The target is the bacterial enzyme 3-deoxy-manno-octulosonate cytidylyltransferase.

Target sequence: MKIVGVIPARFGSTRFPGKPLVNLKGRPLIQWTVEGAKKSKLLSEVIVATDHEGIKAAAEAVGVKVVMTDSDLPTGSDRINAAIKDVACDVVVNIQGDEPLVTGELIDRLAQVFVDDPKMDMATLAHPISAEELQSMNSVKVVVNCRDEALYFSRYPMPYSRMSAQEAGSMDGCLKHIGMYAYSRNFLKQFCEAPPALIEKAESLEQLRALYLGAKIKVIRVKEASVGVDTPEDLARLEKLLSSQGM

Starting minibinder sequence: SEARKRALLRRLEELKRRVAAARVSPDEREALEHILAELERMKAEGVPDPDEFRAHADLVEAILFYAQ

Here is the predicted structure of the unmutated complex.
């Protein structure tokens, strides 16, 4: 089984243009993500997919293959699918380029899903949800079956509970989704070729297209989300965190 | 510290001159001008977070470096 990690890295952004090149403790952000991904034991290859020659140069400097992709591809999934067009693989892991502290262990937990079950369509992550997160419409909730396969994703609080506080003391089905994915190569093709589903558009959640197509989505439980960099303020906070750890 | 803020503001003026002289793509030019506008806003606010200011300045420099 050949499992490939793809790190999408666009130059353009409304909130943080040039983000993959921003300095984090003396190195471009993209290099942190690449170095983390390269520590995976299950990935046969790591590929950076970018639209910018400078991002390409920064990534190549740390010894990773780069595929140039069109800047106007509509989604991250389409960019991943384009990046592996000429790559032989059975499984693709979408590694977010703005999570510089991603670990090989985290990537391997997603990839292991397909080693354990080669017929799985898709895998993602979730962690225990806080009360504040449950009520936030910016947080995505996921409920799972007894095999930790997704039943639904929503921005709205779920599941609805009629339980007393005493009965509800331990609810394993209360999860916050973390938007990192792995796909079988065949399912990724089907996913990208299908039109957006109505429920996907209604929730603004691309993964709902997969459920609409009848896909199985394995949900891996983790303790907490990886630190992401969406804004320059996030970067500044991360710099302080790393300095306090002696880095 | 006030010394750190003064150093950051001198760096901003240098970066503005470098951006004005740079030969960059239209997308790079748009990004650089966006980031410089954010730096000017933070300067007008008295640089309330020097680490955030430095991060933006570092990004301008990185874009200029990789545009060569």

Every structure and outcome here is a computed prediction, and none is a measurement.

Round 1. With the starting design as the reference, is predicted binding lost with D58Q?

Result: No, it is preserved. In the binder's third helix, D58 only grazes target N23, and glutamine does the same. So marginal a contact seems indifferent to the loss of charge. The reference is unchanged.

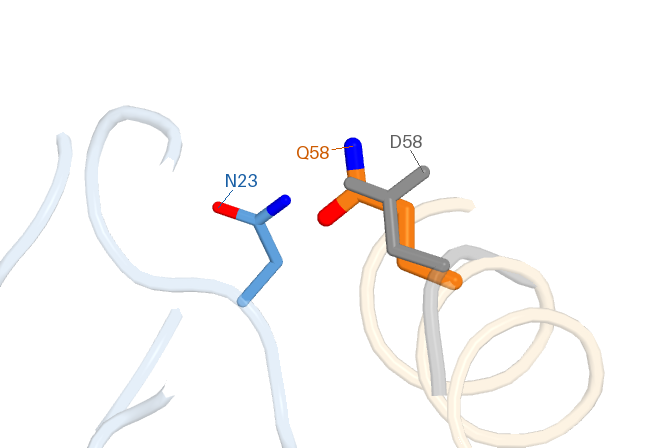
D58Q beside target N23, with the old side chain in gray, the new one in orange and the target residue in blue. Each close-up shows one of several predicted models, with close polar atoms joined by dashes; some don't hold up in repeat predictions, and the text doesn't count them.

Round 2. Does I63F damage the modelled interface?

Result: Yes, binding is predicted to suffer badly. Binder I63, in helix 3, rests against target F11, whereas the variant has no reliable placement on the target. A rigid aromatic ring is probably too bulky for the space that isoleucine fills. I63 stays.

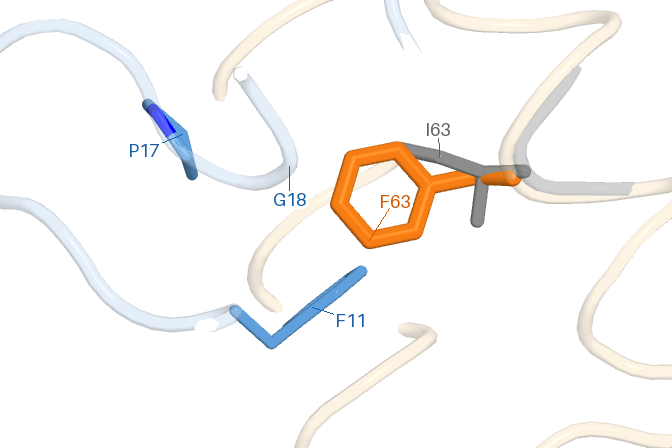
I63F overlaid on the reference pose, with target F11, P17 and G18.

Round 3. Is the L59Q variant expected to retain less affinity than the reference?

Result: Yes, far less. Binder L59 extends from helix 3 to target F16, G18 and V22, and with glutamine no convincing bound arrangement emerges. Burying an amide against this nonpolar patch would likely strip it of water with little compensation. The replacement is dropped.

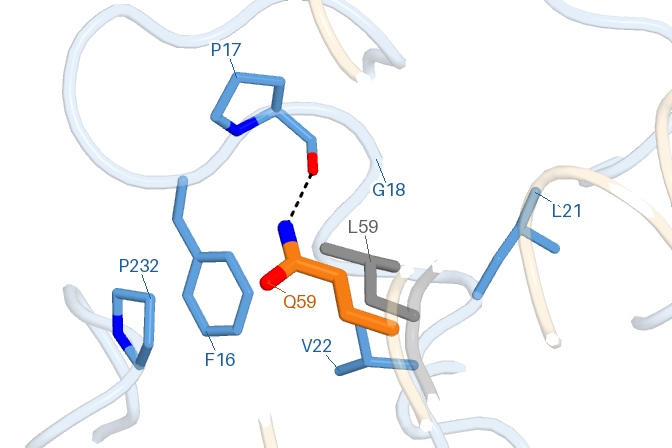
L59Q among target F16, G18, L21 and V22.

Round 4. Does Y66L improve or worsen predicted binding?

Result: It worsens it greatly. Near the end of helix 3, binder Y66 lies across target L21, P28, G54, A57 and A58. The leucine variant cannot be placed with confidence, which suggests that a shorter aliphatic group cannot cover this surface as the broad ring does. Y66 is retained.

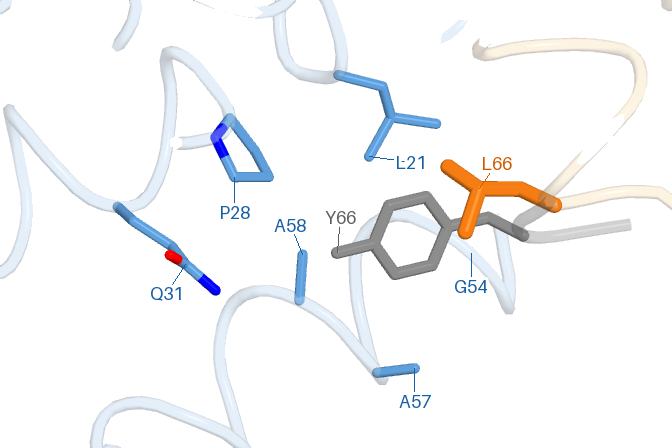
Y66L with target L21, P28, G54, A57 and A58.

Round 5. Is binding lost in the prediction for A55V?

Result: No, a large gain is predicted. Binder A55, in helix 3, scarcely reaches target V22 and L235, while valine nestles against P232, L235 and A236 on a target helix. Its extra methyl groups appear to fill a gap and bury more nonpolar surface. The A55V variant becomes the reference.

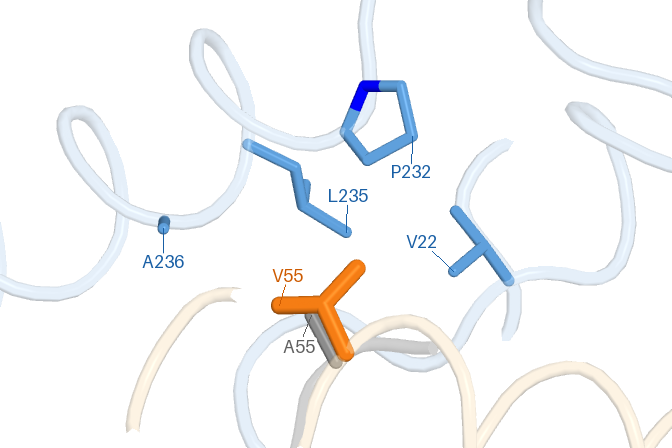
A55V with target V22, P232, L235 and A236.

Round 6. Would A62S harm the interface between binder and target?

Result: No, binding is expected to hold. Like alanine at this helix 3 position, serine touches target L21, and it adds a hydrogen bond to that residue's backbone. Elsewhere, binder L59 picks up target L21 while binder I35 loses target P17. The new bond may only repay the cost of taking a hydroxyl out of water. The reference keeps A62.

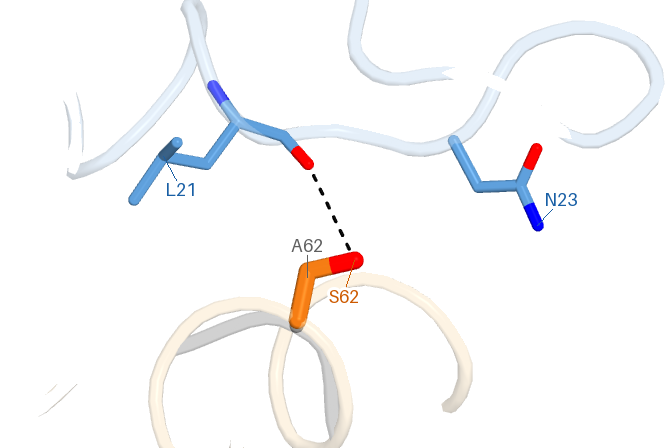
A62S next to target L21 and N23.

Round 7. Does the A31Y variant have less computed affinity than the reference?

Result: Yes, much less. Binder A31 sits in helix 2, against target F11 and P17. With tyrosine there, the binder's position on the target becomes uncertain. The helix probably approaches too closely to admit a large ring in place of a methyl group, so alanine stays.

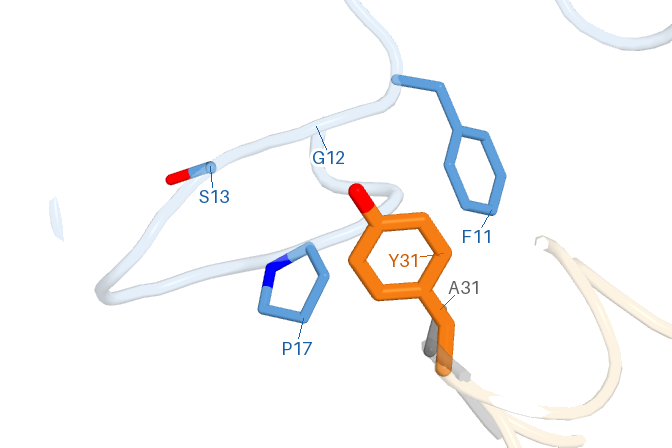
A31Y with target F11, G12, S13 and P17.

Round 8. Is V60I predicted to strengthen or weaken binding?

Result: Neither; it looks neutral. At this helix 3 position, neither valine nor isoleucine makes lasting contact with the target, so the added carbon presumably has little to offer. Binder I35 loses its contact with target P17 at no evident cost. The replacement is not carried forward.

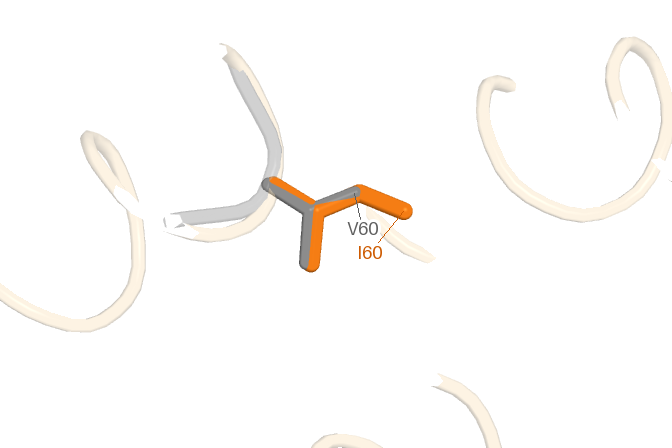
V60I, with no target residue near enough to be drawn.

Round 9. Is predicted binding lost with I35H?

Result: No, it is gained. Binder I35, in helix 2, leans on target P17. Histidine keeps that contact, reaches target F16 and forms a hydrogen bond to the P17 backbone. Binder D27 and L59 also gain contacts, with target F11 and L21 respectively. The likely advantage is a ring that can both pack and donate a hydrogen bond. I35H joins A55V in the reference.

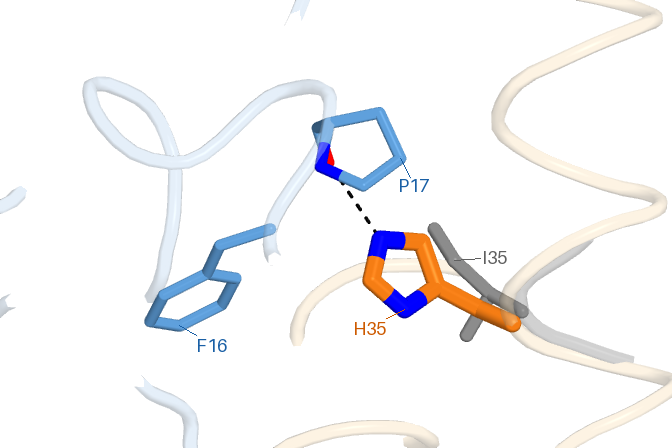
I35H beside target F16 and P17.

Round 10. Does H35Y damage the computed interface?

Result: Yes, binding is expected to suffer. Tyrosine still touches target P17 and bonds to its backbone, but gives up histidine's contact with target F16. Binder L59 also loses target G18 and L21, and binder D58 loses target N23. The longer side chain may make its hydrogen bond at the expense of nearby packing. H35 remains.

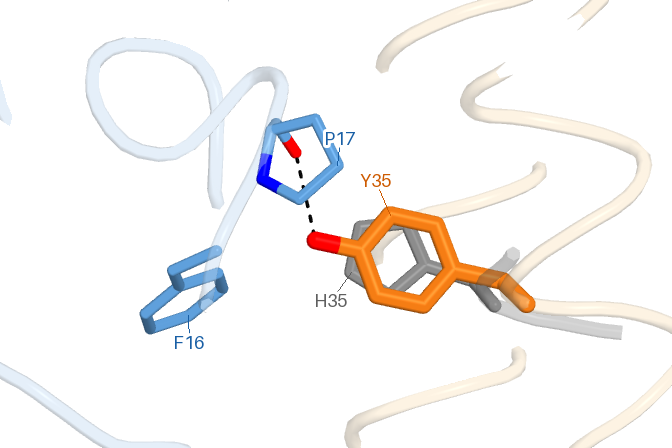
H35Y beside target F16 and P17.

Round 11. Does the I63V variant retain less predicted affinity than the reference?

Result: No, it retains about the same. Valine meets target F11 as isoleucine does, although binder L59 slips away from target L21. Together with I63F, this suggests that the site accepts a slightly smaller branched side chain much more readily than a larger aromatic one. The reference keeps I63.

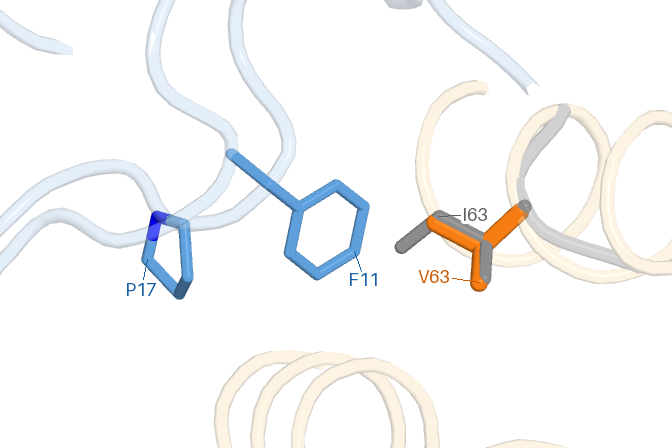
I63V with target F11 and P17.

Round 12. Does A62N improve or worsen modelled binding?

Result: Neither; it appears neutral. Asparagine trades alanine's packing against target L21 for hydrogen bonds to the L21 backbone and to target N23, while binder D58 loses its contact with N23. As with serine, the polar gains seem only to balance their costs. A62 stays.

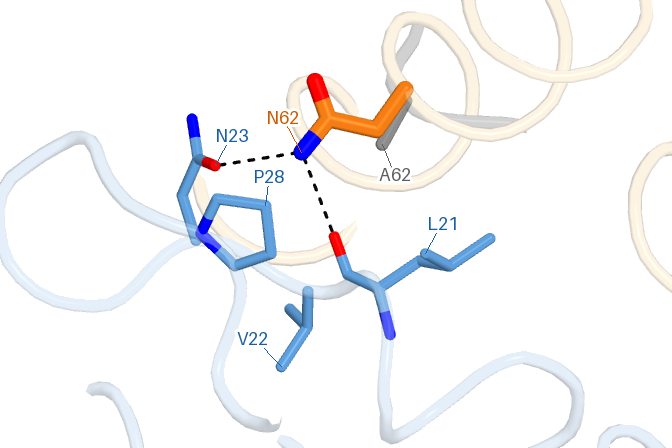
A62N with target L21, V22, N23 and P28.

Round 13. Is binding predicted to be lost with L59D?

Result: Yes, it declines steeply. In the reference, binder L59 is surrounded by target F16, G18, L21 and V22, but the aspartate variant yields no dependable complex. A short, charged side chain is probably a poor match for this greasy patch, in keeping with the response to glutamine. Leucine is kept.

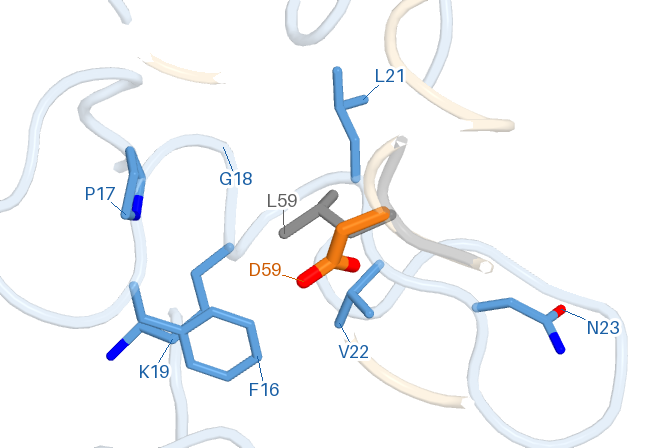
L59D overlaid on the reference pose, with target F16, G18, L21 and V22.

Round 14. Would D27S impair the interface?

Result: No, binding is predicted to hold. Binder D27, in helix 2, lies against target F11, which the shorter serine only brushes. The salt bridge between binder D51 and target K240 disappears too, so neither interaction seems essential. The reference is unchanged.

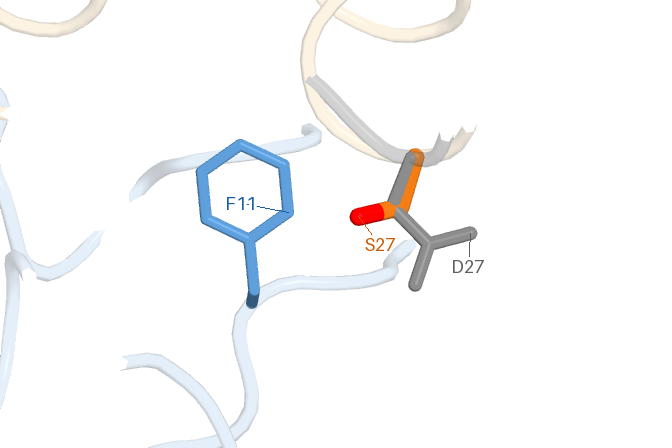
D27S next to target F11.

Round 15. Is the V55W variant expected to hold less affinity than the reference?

Result: Yes, it holds less. Tryptophan keeps valine's contacts with target P232 and L235, loses A236, and spreads to target F16, K19, V229 and T231. Binder H34 gains a hydrogen bond to the backbone of target R15, but binder D51 loses its salt bridge to target K240 and binder D58 leaves target N23. The large ring may shift how the binder sits, overfilling a space that alanine underfills. V55 stays.

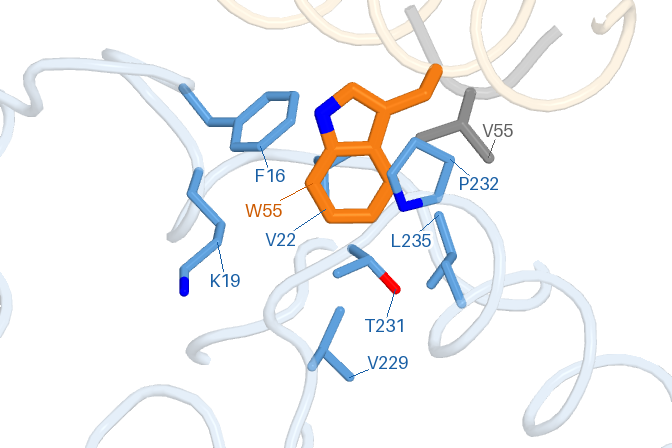
V55W among target F16, K19, V229, T231, P232 and L235.

Round 16. Does H35N raise or lower predicted affinity?

Result: It lowers it. Asparagine hardly reaches target P17, and it loses both the hydrogen bond to that residue's backbone and the contact with target F16. Its amide can donate hydrogen bonds, but apparently lacks the reach and packing surface of the histidine ring. The reference keeps H35.

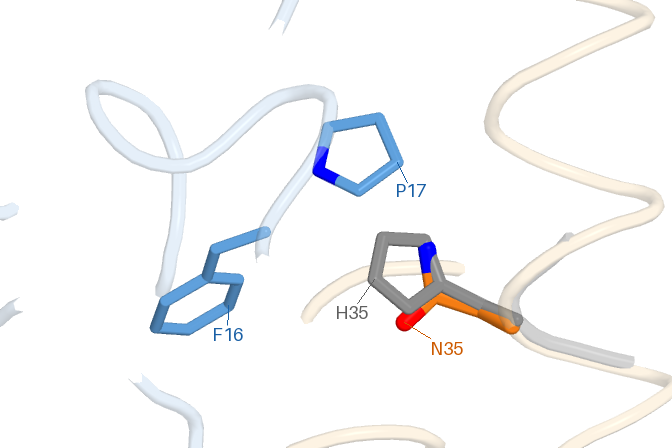
H35N beside target F16 and P17.

Round 17. Is computed binding lost with E52V?

Result: No, it is gained. Binder E52, early in helix 3, touches target P232 and E233, bringing its negative charge close to that of E233. Valine keeps only the E233 contact and carries no charge. Binder D51 and D58 lose packing against target K240 and N23 respectively, though the D51 salt bridge survives. Relief of charge repulsion plausibly outweighs these losses. E52V is carried forward.

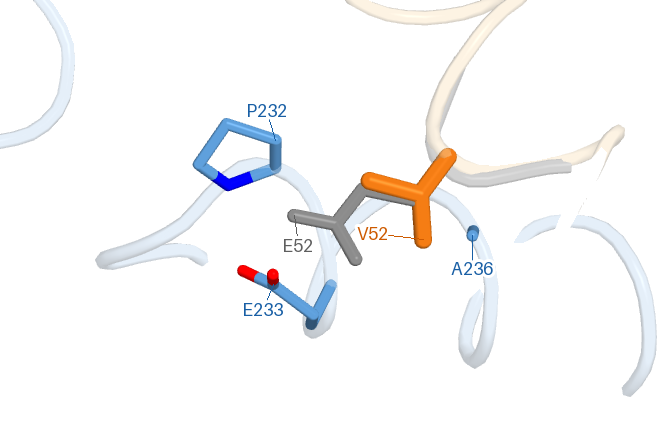
E52V with target P232, E233 and A236.

The best design of the series is I35H/E52V/A55V, which ranks far above the start and has a confidently predicted interface.

Final sequence: SEARKRALLRRLEELKRRVAAARVSPDEREALEHHLAELERMKAEGVPDPDVFRVHADLVEAILFYAQ

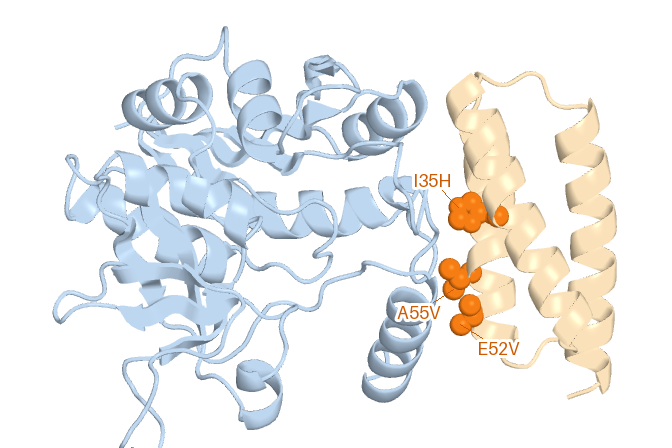
The final complex, with the target in pale blue, the binder in pale orange and the I35H/E52V/A55V side chains as orange spheres.

Against this target, the predictions favor a binder with a closely fitted, largely nonpolar face on helix 3. Leucine at binder position 59 covers target F16, G18, L21 and V22, and tyrosine at 66 spans target L21, P28 and the helix bearing G54, A57 and A58. Either isoleucine or valine at 63 serves against target F11. Valine at 55, the largest single gain, suits target P232, L235 and A236 better than alanine or tryptophan, and valine at 52 is preferred to glutamate beside target E233.

On helix 2, they favor a small side chain at binder position 31, against target F11 and P17. At 35 they favor histidine, the only residue tried there that both contacts target F16 and bonds to the P17 backbone. Binder positions 27, 58, 60 and 62 tolerate the modest replacements tried, and added hydrogen bonds at 62 bring no predicted benefit.

The choices to avoid in the binder, according to the predictions, are polar or charged residues at 59, large aromatic rings at 31, 55 and 63, a smaller aliphatic residue at 66, tyrosine or asparagine in place of H35, and a negative charge facing target E233.